Client: The target is a DUF2288 domain-containing protein from a Porticoccaceae bacterium.

Target sequence: MDDLRDHLNLETGKISWRELQKHYAAGNVMAVCKGADLIEIAIAFHEDKRSRVESWLSDKTLFEIDDQLALKLHETDAEHWAVVIPPFVLVQET

Starting nanobody, numbered sequentially along the chain: QVQLQESGGGLVQAGGSLRLSCAASGSDEIFFSMGWYRQAPGKQREFVAISRNRLIIYAGSVKGRFTISRDNAKNTVYLQMNSLEPEDTAVYYCNVYDRGSGYWGQGTQVTVSA

Computed backbone of the complex, before any changes:
């Protein structure tokens, strides 16, 4: 448990929207709202906690980036924290 | 050397149903992730449905209408598409992951007419 959180923290990195855009174009990006614990969500993906993930999707803590938001993120070259849980790239604005 | 073969696409009227299949060959491992993506003309590719071990996630636009399932003995993933709308028109791609790599199919066209 603690080892997984530490591992995912170490694998979490900063990425600009310019670099993230190729992952978004491939359909692999899931976004986490500011204020939520990105690593807690990544752990839930890694451990297949379906009901937890569905709850975050339902309350919009976890969401798909639509075309309008993607345009805004592109215009600002917004920086994100990112962690890869294949096939997903989970991201959160810094 | 993993090869993916999609099938089941075609032309269907709005309100209709299709079932897509994707069979994976060339690996002895069970893939931990199998899923479907789609790309409509002029749009970015988007995920449709992902089955990652016990985790199943649907795109908001298809939730309640589409169902992903898999048969691990056949290394095959399915997408049952019900209540199809013209906005579902796209090339649908199969994607799978083993521990080291992700693989993509060539795509199958789904066209939904009014």
């Amino acid at each position: 448990m603690d080892d997984l959180r530490d591992h995912l923290n170490l694998e979490t990195g900063k990425i600009s929207w310019r670099e993230l855009q190729k992952h978004y174009a491939a359909g692999n990006v899931m976004a986490v709202c500011k204020g939520a614990d990105l690593i807690e969500i990544a752990i839930a993906f890694h451990e297949d906690k379906r009901s937890r993930v569905e709850s975050w999707l339902s309350d919009k803590t976890l969401f798909e980036i639509d075309d309008q938001l993607a345009l805004k993120l592109h215009e600002t070259d917004a920086e994100h924290w990112a962690v890869v849980i294949p096939p997903f790239v989970l991201v959160q604005e810094t | 050397q993993v090869q993916l073969q999609e099938s089941g696409g075609g032309l269907v009227q709005a309100g209709g149903s299709l079932r897509l299949s994707c069979a994976a060959s060339g690996s002895d491992e069970i893939f931990f992730s199998m899923g479907w993506y789609r790309q409509a003309p002029g749009k970015q590719r988007e995920f449709v449905a992902i089955s990652r071990n016990r985790l199943i996630i649907y795109a908001g636009s298809v939730k309640g209408r589409f169902t992903i399932s898999r048969d691990n003995a056949k290394n095959t993933v399915y997408l049952q598409m019900n209540s199809l709308e013209p906005e579902d028109t796209a090339v649908y791609y199969c994607n799978v992951y083993d521990r080291g790599s992700g693989y993509w199919g060539q795509g199958t066209q789904v066209t939904v007419s009014a």

Consultant: Every structure and outcome here is computed, and none rests on a binding measurement.

Client: The first mutant is I57->F, in CDR2, where the isoleucine packs against target F45, V53 and F88. Would swapping the parent sequence for it improve our hit?

Consultant: No, a large predicted setback. No reliable pose emerges, perhaps because the ring is too bulky for this hydrophobic patch.

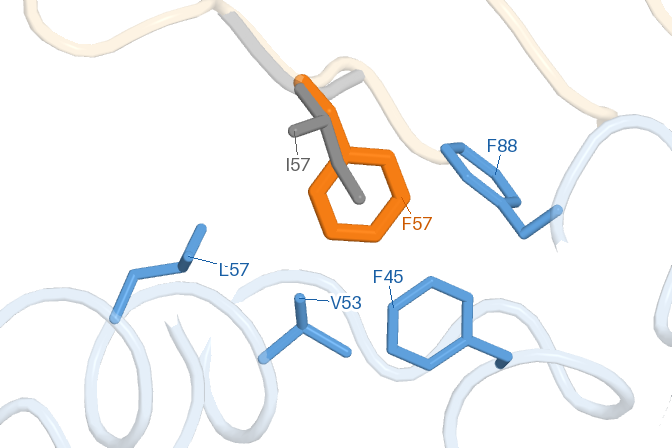
I57->F overlaid on the parent's pose near target F45, V53 and F88, with the old side chain gray, the new one orange and target residues blue. Dashes in these pictures mark polar contacts in a single prediction; the text goes by what most predictions agree on, which may be fewer bonds.

Client: In CDR3, binder Y97 rests on target P86 and P87. How does Y97->P look for binding?

Consultant: Poor; predicted binding deteriorates sharply, and the nanobody has no convincing placement. Proline removes the aromatic face that probably cradles the target's prolines, and may also distort the loop.

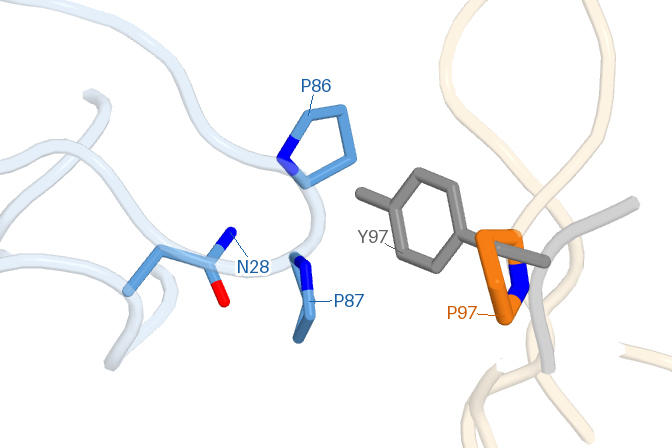
Y97->P overlaid on the parent's pose near target P86 and P87.

Client: R52, in CDR2, hydrogen-bonds to the backbone of target F45 and P86 and forms a salt bridge with target D48. Does R52->Y make the binder less effective?

Consultant: Yes, far less effective in the prediction, with no dependable pose. A rigid, neutral ring presumably cannot reproduce arginine's spread of polar contacts.

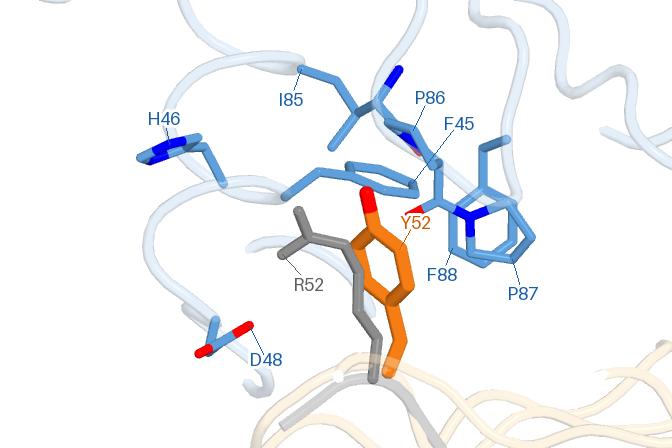
R52->Y overlaid on the parent's pose near target F45, D48 and P86.

Client: Back to binder Y97, on target P86 and P87. Is Y97->F a stronger or weaker binder than the parent sequence?

Consultant: Neither; it is predicted to be about on par, so we keep tyrosine. Phenylalanine covers both prolines, and binder F47 picks up target F88. The hydroxyl appears dispensable.

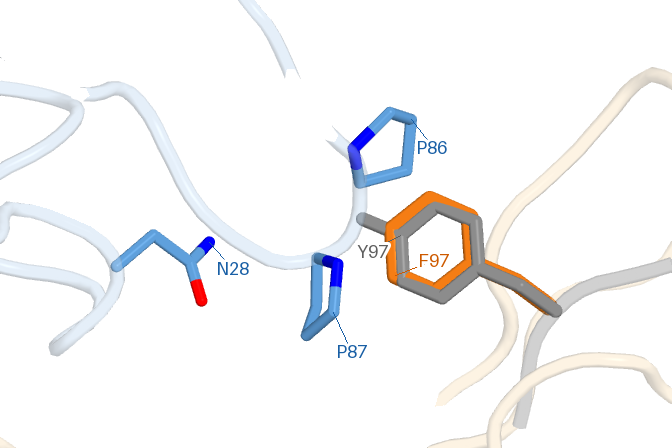
Y97->F beside target N28, P86 and P87.

Client: A59, in CDR2, only grazes target E64. Would moving to A59->K improve our hit?

Consultant: Yes, a predicted improvement, and this becomes the parent sequence. Lysine forms a salt bridge with target E64, and binder E46 no longer sits close to that like charge. Both changes plausibly make the local electrostatics more favorable.

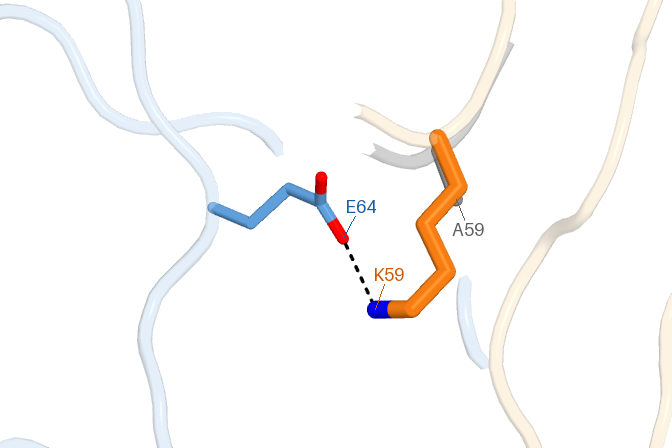
A59->K beside target E64.

Client: In this parent, binder R52 bonds to the backbone of target F45 and P86, pairs with D48 and leans on F88. How does R52->M look?

Consultant: Poor; modelled binding deteriorates. Methionine packs against target P87 and F88, and binder F47 reaches F88 too, but the polar bonds vanish and binder I57 loses target V53. Hydrophobic contact seems an inadequate replacement for those bonds.

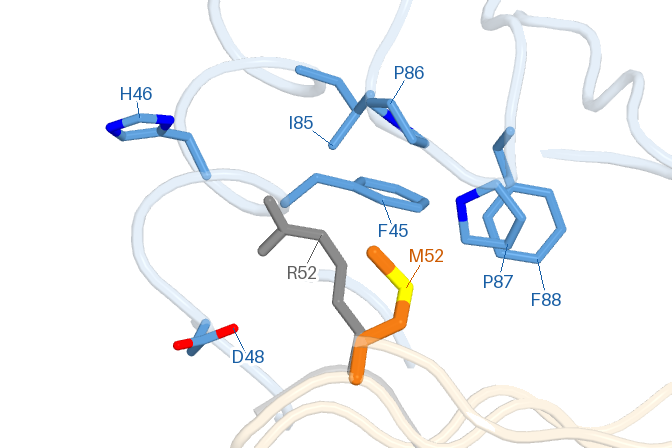
R52->M among target F45, D48, P87 and F88.

Client: Does Y97->W, replacing the binder tyrosine on target P86 and P87, weaken binding?

Consultant: No, it is predicted to bind more effectively, so W97 joins K59 in the parent sequence. Tryptophan sits on the same prolines, while binder F32 eases away from P86. Proline rings stack well on aromatic faces, and the broader indole probably covers them better than either tyrosine or phenylalanine.

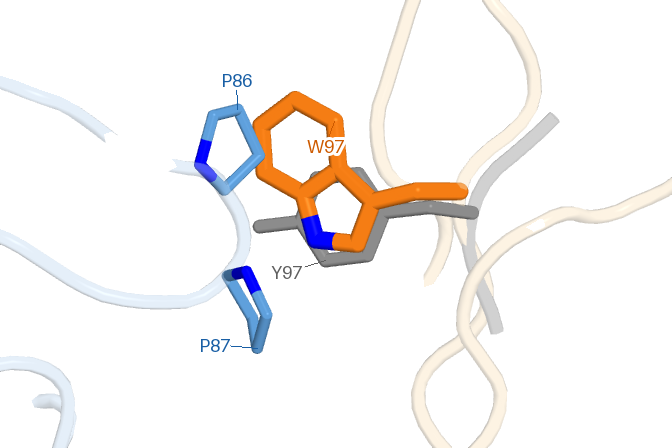
Y97->W beside target P86 and P87.

Client: F32, in CDR1, now just brushes target P86. Is F32->W stronger or weaker than the parent sequence?

Consultant: Weaker, by prediction, even though the new ring packs against target P86. The contacts don't explain the loss, though binder W97 may leave little room for another large ring.

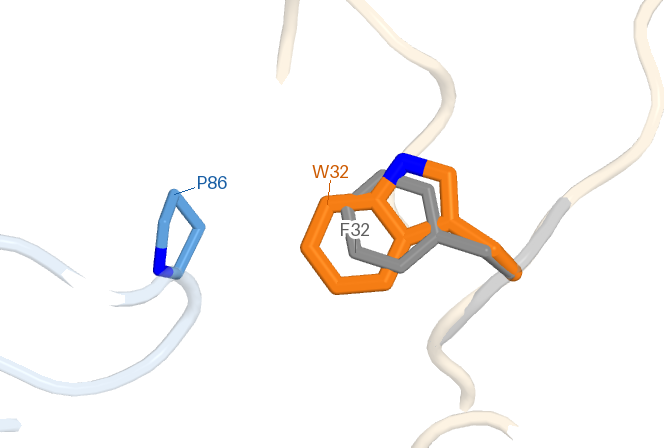
F32->W beside target P86.

Client: L55, in CDR2, lies against target F45, D48, R50 and V53. Would L55->V improve our hit?

Consultant: No, it's predicted to be a lateral change, and leucine stays. Valine keeps those contacts except R50. Binder R52 gains target I85 but loses its salt bridge to D48, while binder I57 gains target L57. The gains and losses may simply cancel.

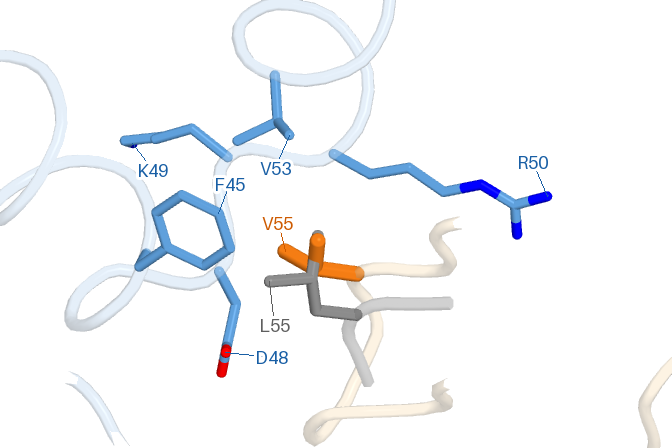
L55->V among target F45, D48, R50 and V53.

Client: How does I57->F look in the current parent, where the isoleucine still meets target F45, V53 and F88?

Consultant: Poor; computed binding deteriorates. This time there is a pose, with the ring touching all three plus target L57. Binder R52 gains target P87 but loses its D48 salt bridge, and binder I56 loses target R50. The extra bulk seems to displace neighboring CDR2 residues.

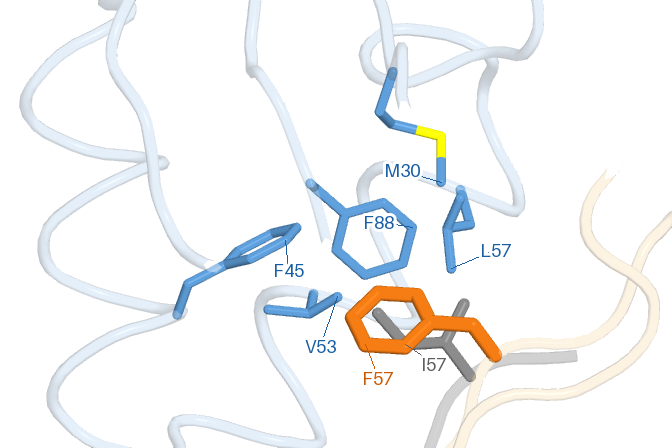
I57->F among target F45, V53, L57 and F88.

Client: Does I57->R, at that same contact with target F45, V53 and F88, make the binder less effective?

Consultant: Yes, much less effective as modelled, and no credible complex forms. Burying a long, charged side chain among hydrophobic residues is probably too costly.

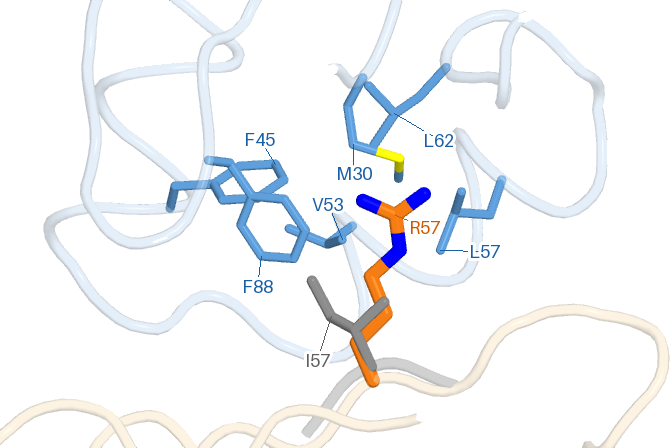
I57->R overlaid on the parent's pose near target F45, V53, L57 and F88.

Client: Next is R52->Q, replacing the binder's link to target D48 and the backbone of F45 and P86. Stronger or weaker?

Consultant: Far weaker in the prediction. Glutamine only skims target F45, D48, I85, P86 and P87. It can donate hydrogen bonds, but it is uncharged and likely too short to span these partners.

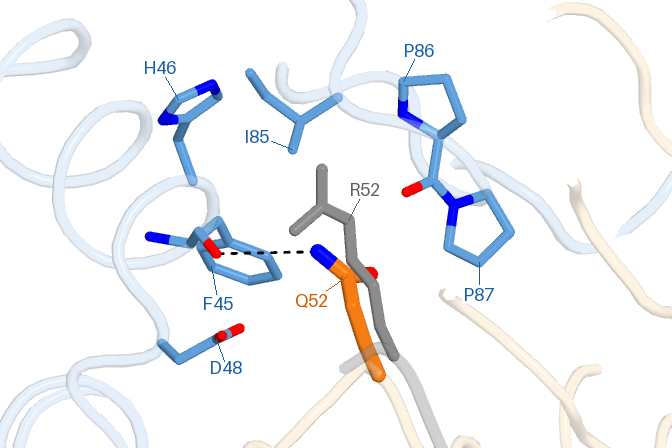
R52->Q among target F45, D48, I85, P86 and P87.

Client: S33, in CDR1, makes only glancing contact with target P87. Would S33->M improve on the parent sequence?

Consultant: No, a predicted setback. Methionine packs against target P87 and binder Y37 gains packing with target N28, so the contacts offer no clear reason for the decline.

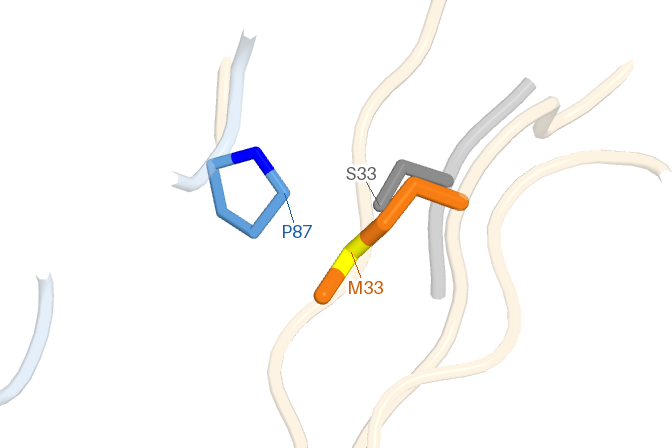
S33->M beside target P87.

Client: How does L55->R look, in place of the binder leucine against target F45, D48, R50 and V53?

Consultant: Poor; expected binding falls steeply, with no trustworthy pose. Although target D48 is close, arginine would put a charge against hydrophobic F45 and V53 and near positive R50, which probably outweighs any attraction.

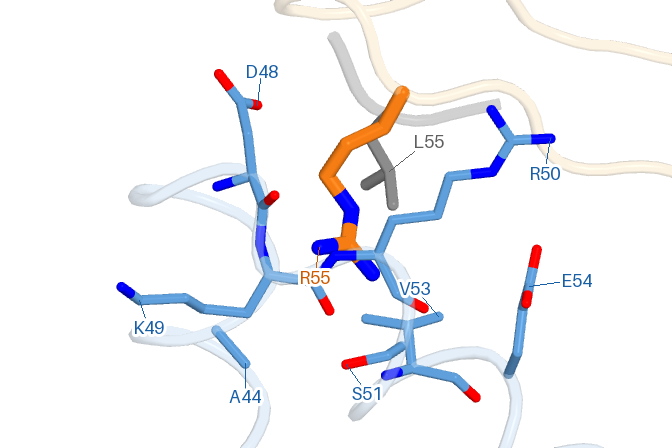
L55->R overlaid on the parent's pose near target D48, K49, R50 and V53.

Client: R54, in CDR2, has only slight contact with target D48 and R50. Does R54->V make the binder less effective?

Consultant: Yes, it is predicted to be less effective. Valine packs against target D48, but offers that acid no polar partner. The arginine's charge may help even without close contact.

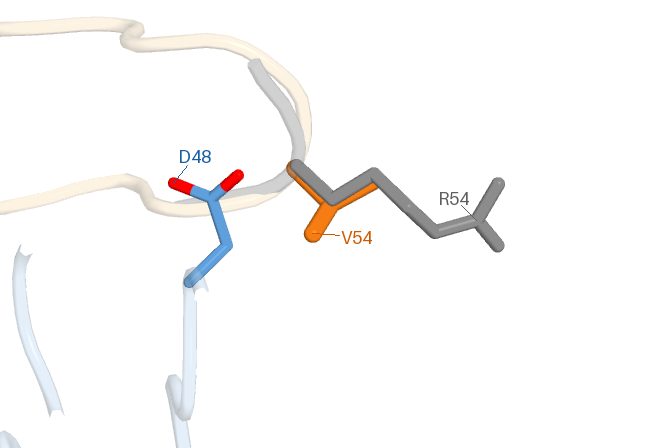
R54->V beside target D48.

Client: Is L55->D, again replacing the contact with target F45, D48, R50 and V53, stronger or weaker?

Consultant: Much weaker by prediction, and the binder finds no settled placement. Aspartate gives up hydrophobic packing and may repel target D48. With either charge faring badly, this position appears to need a nonpolar side chain.

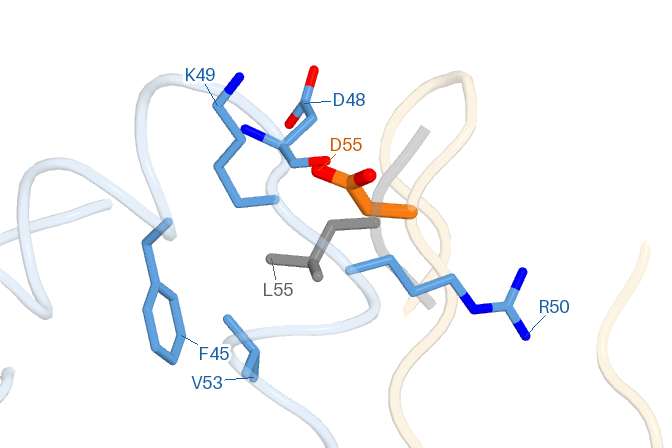
L55->D overlaid on the parent's pose near target F45, D48, R50 and V53.

Client: Would R52->V, replacing the arginine bonded to target F45, P86 and D48, improve our hit?

Consultant: No, a large computed setback. Valine packs only against target P87; binder F32 regains target P86, but binder I57 loses target V53. Like the other replacements here, it seems to lack arginine's combination of reach and hydrogen-bond donors.

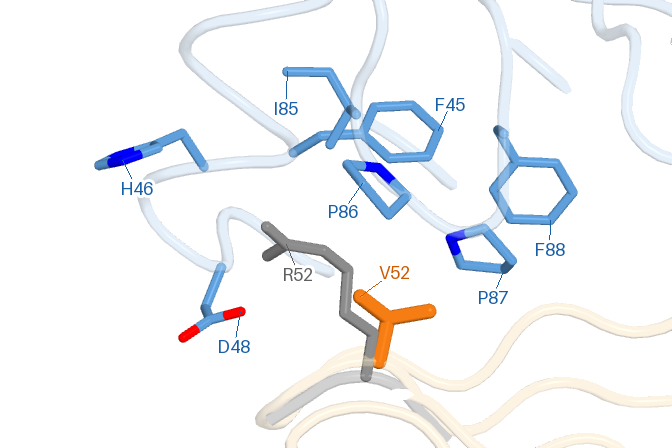
R52->V among target F45, D48, P86 and P87.

Client: And how does L55->I look, at the leucine's contact with target F45, D48, R50 and V53?

Consultant: Promising: predicted binding improves, and this becomes the parent sequence. Isoleucine keeps all four contacts and adds target K49. The salt bridge to target D48 passes from binder R52 to R54, which also gains a backbone hydrogen bond there, and R52 now packs against target F45. Binder Y37 loses its hydrogen bond to target N28, and binder I56 loses target R50. Isoleucine branches like valine but retains leucine's size, which may seat the loop better.

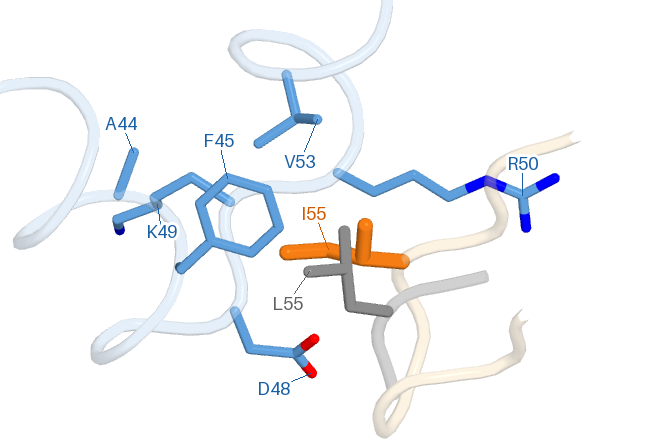
L55->I among target F45, D48, K49, R50 and V53.

Client: Which design is best overall?

Consultant: The one carrying L55->I + A59->K + Y97->W. It has a confidently modelled interface and is predicted to bind far better than the starting nanobody.

Final sequence: QVQLQESGGGLVQAGGSLRLSCAASGSDEIFFSMGWYRQAPGKQREFVAISRNRIIIYKGSVKGRFTISRDNAKNTVYLQMNSLEPEDTAVYYCNVWDRGSGYWGQGTQVTVSA

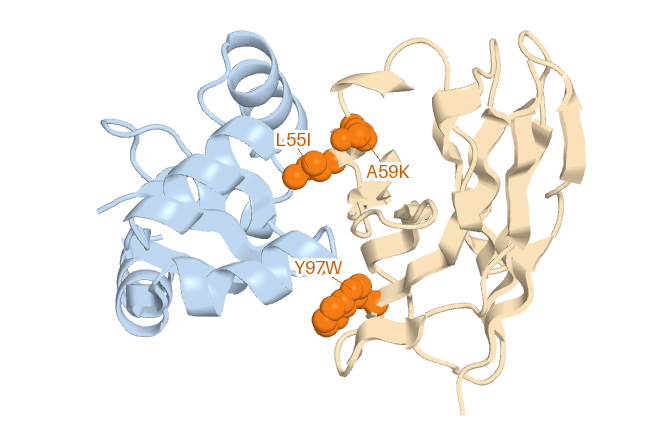
The whole final complex, with the target pale blue, the binder pale orange and the side chains that differ from the start as orange spheres.

Client: So what does this target want from a binder?

Consultant: The predictions favor medium-sized aliphatic side chains at binder positions 55 and 57, ideally isoleucine, against the hydrophobic surface around target F45. They favor a broad aromatic at binder 97, with tryptophan the best tried, over target P86 and P87.

They also favor positive residues at binder 52, 54 and 59. K59 pairs with target E64 and R54 with target D48, while R52 tolerates none of the replacements tried. Its hydrogen bonds to the target backbone at F45 and P86 probably matter more than its salt bridge, which the best design does without.

The framework contributes too, though no mutant tests it. Binder R45 hydrogen-bonds to the target backbone from A25 to G27, binder F47 and I50 pack against target F88, and binder G60 bonds to target E64.

On the binder, the predictions argue against either charge at 55, arginine or phenylalanine at 57, proline at 97, valine at 54, and the bulkier residues tried at 32 and 33. Several of those add packing and still lower predicted binding, so extra contact alone is a poor guide.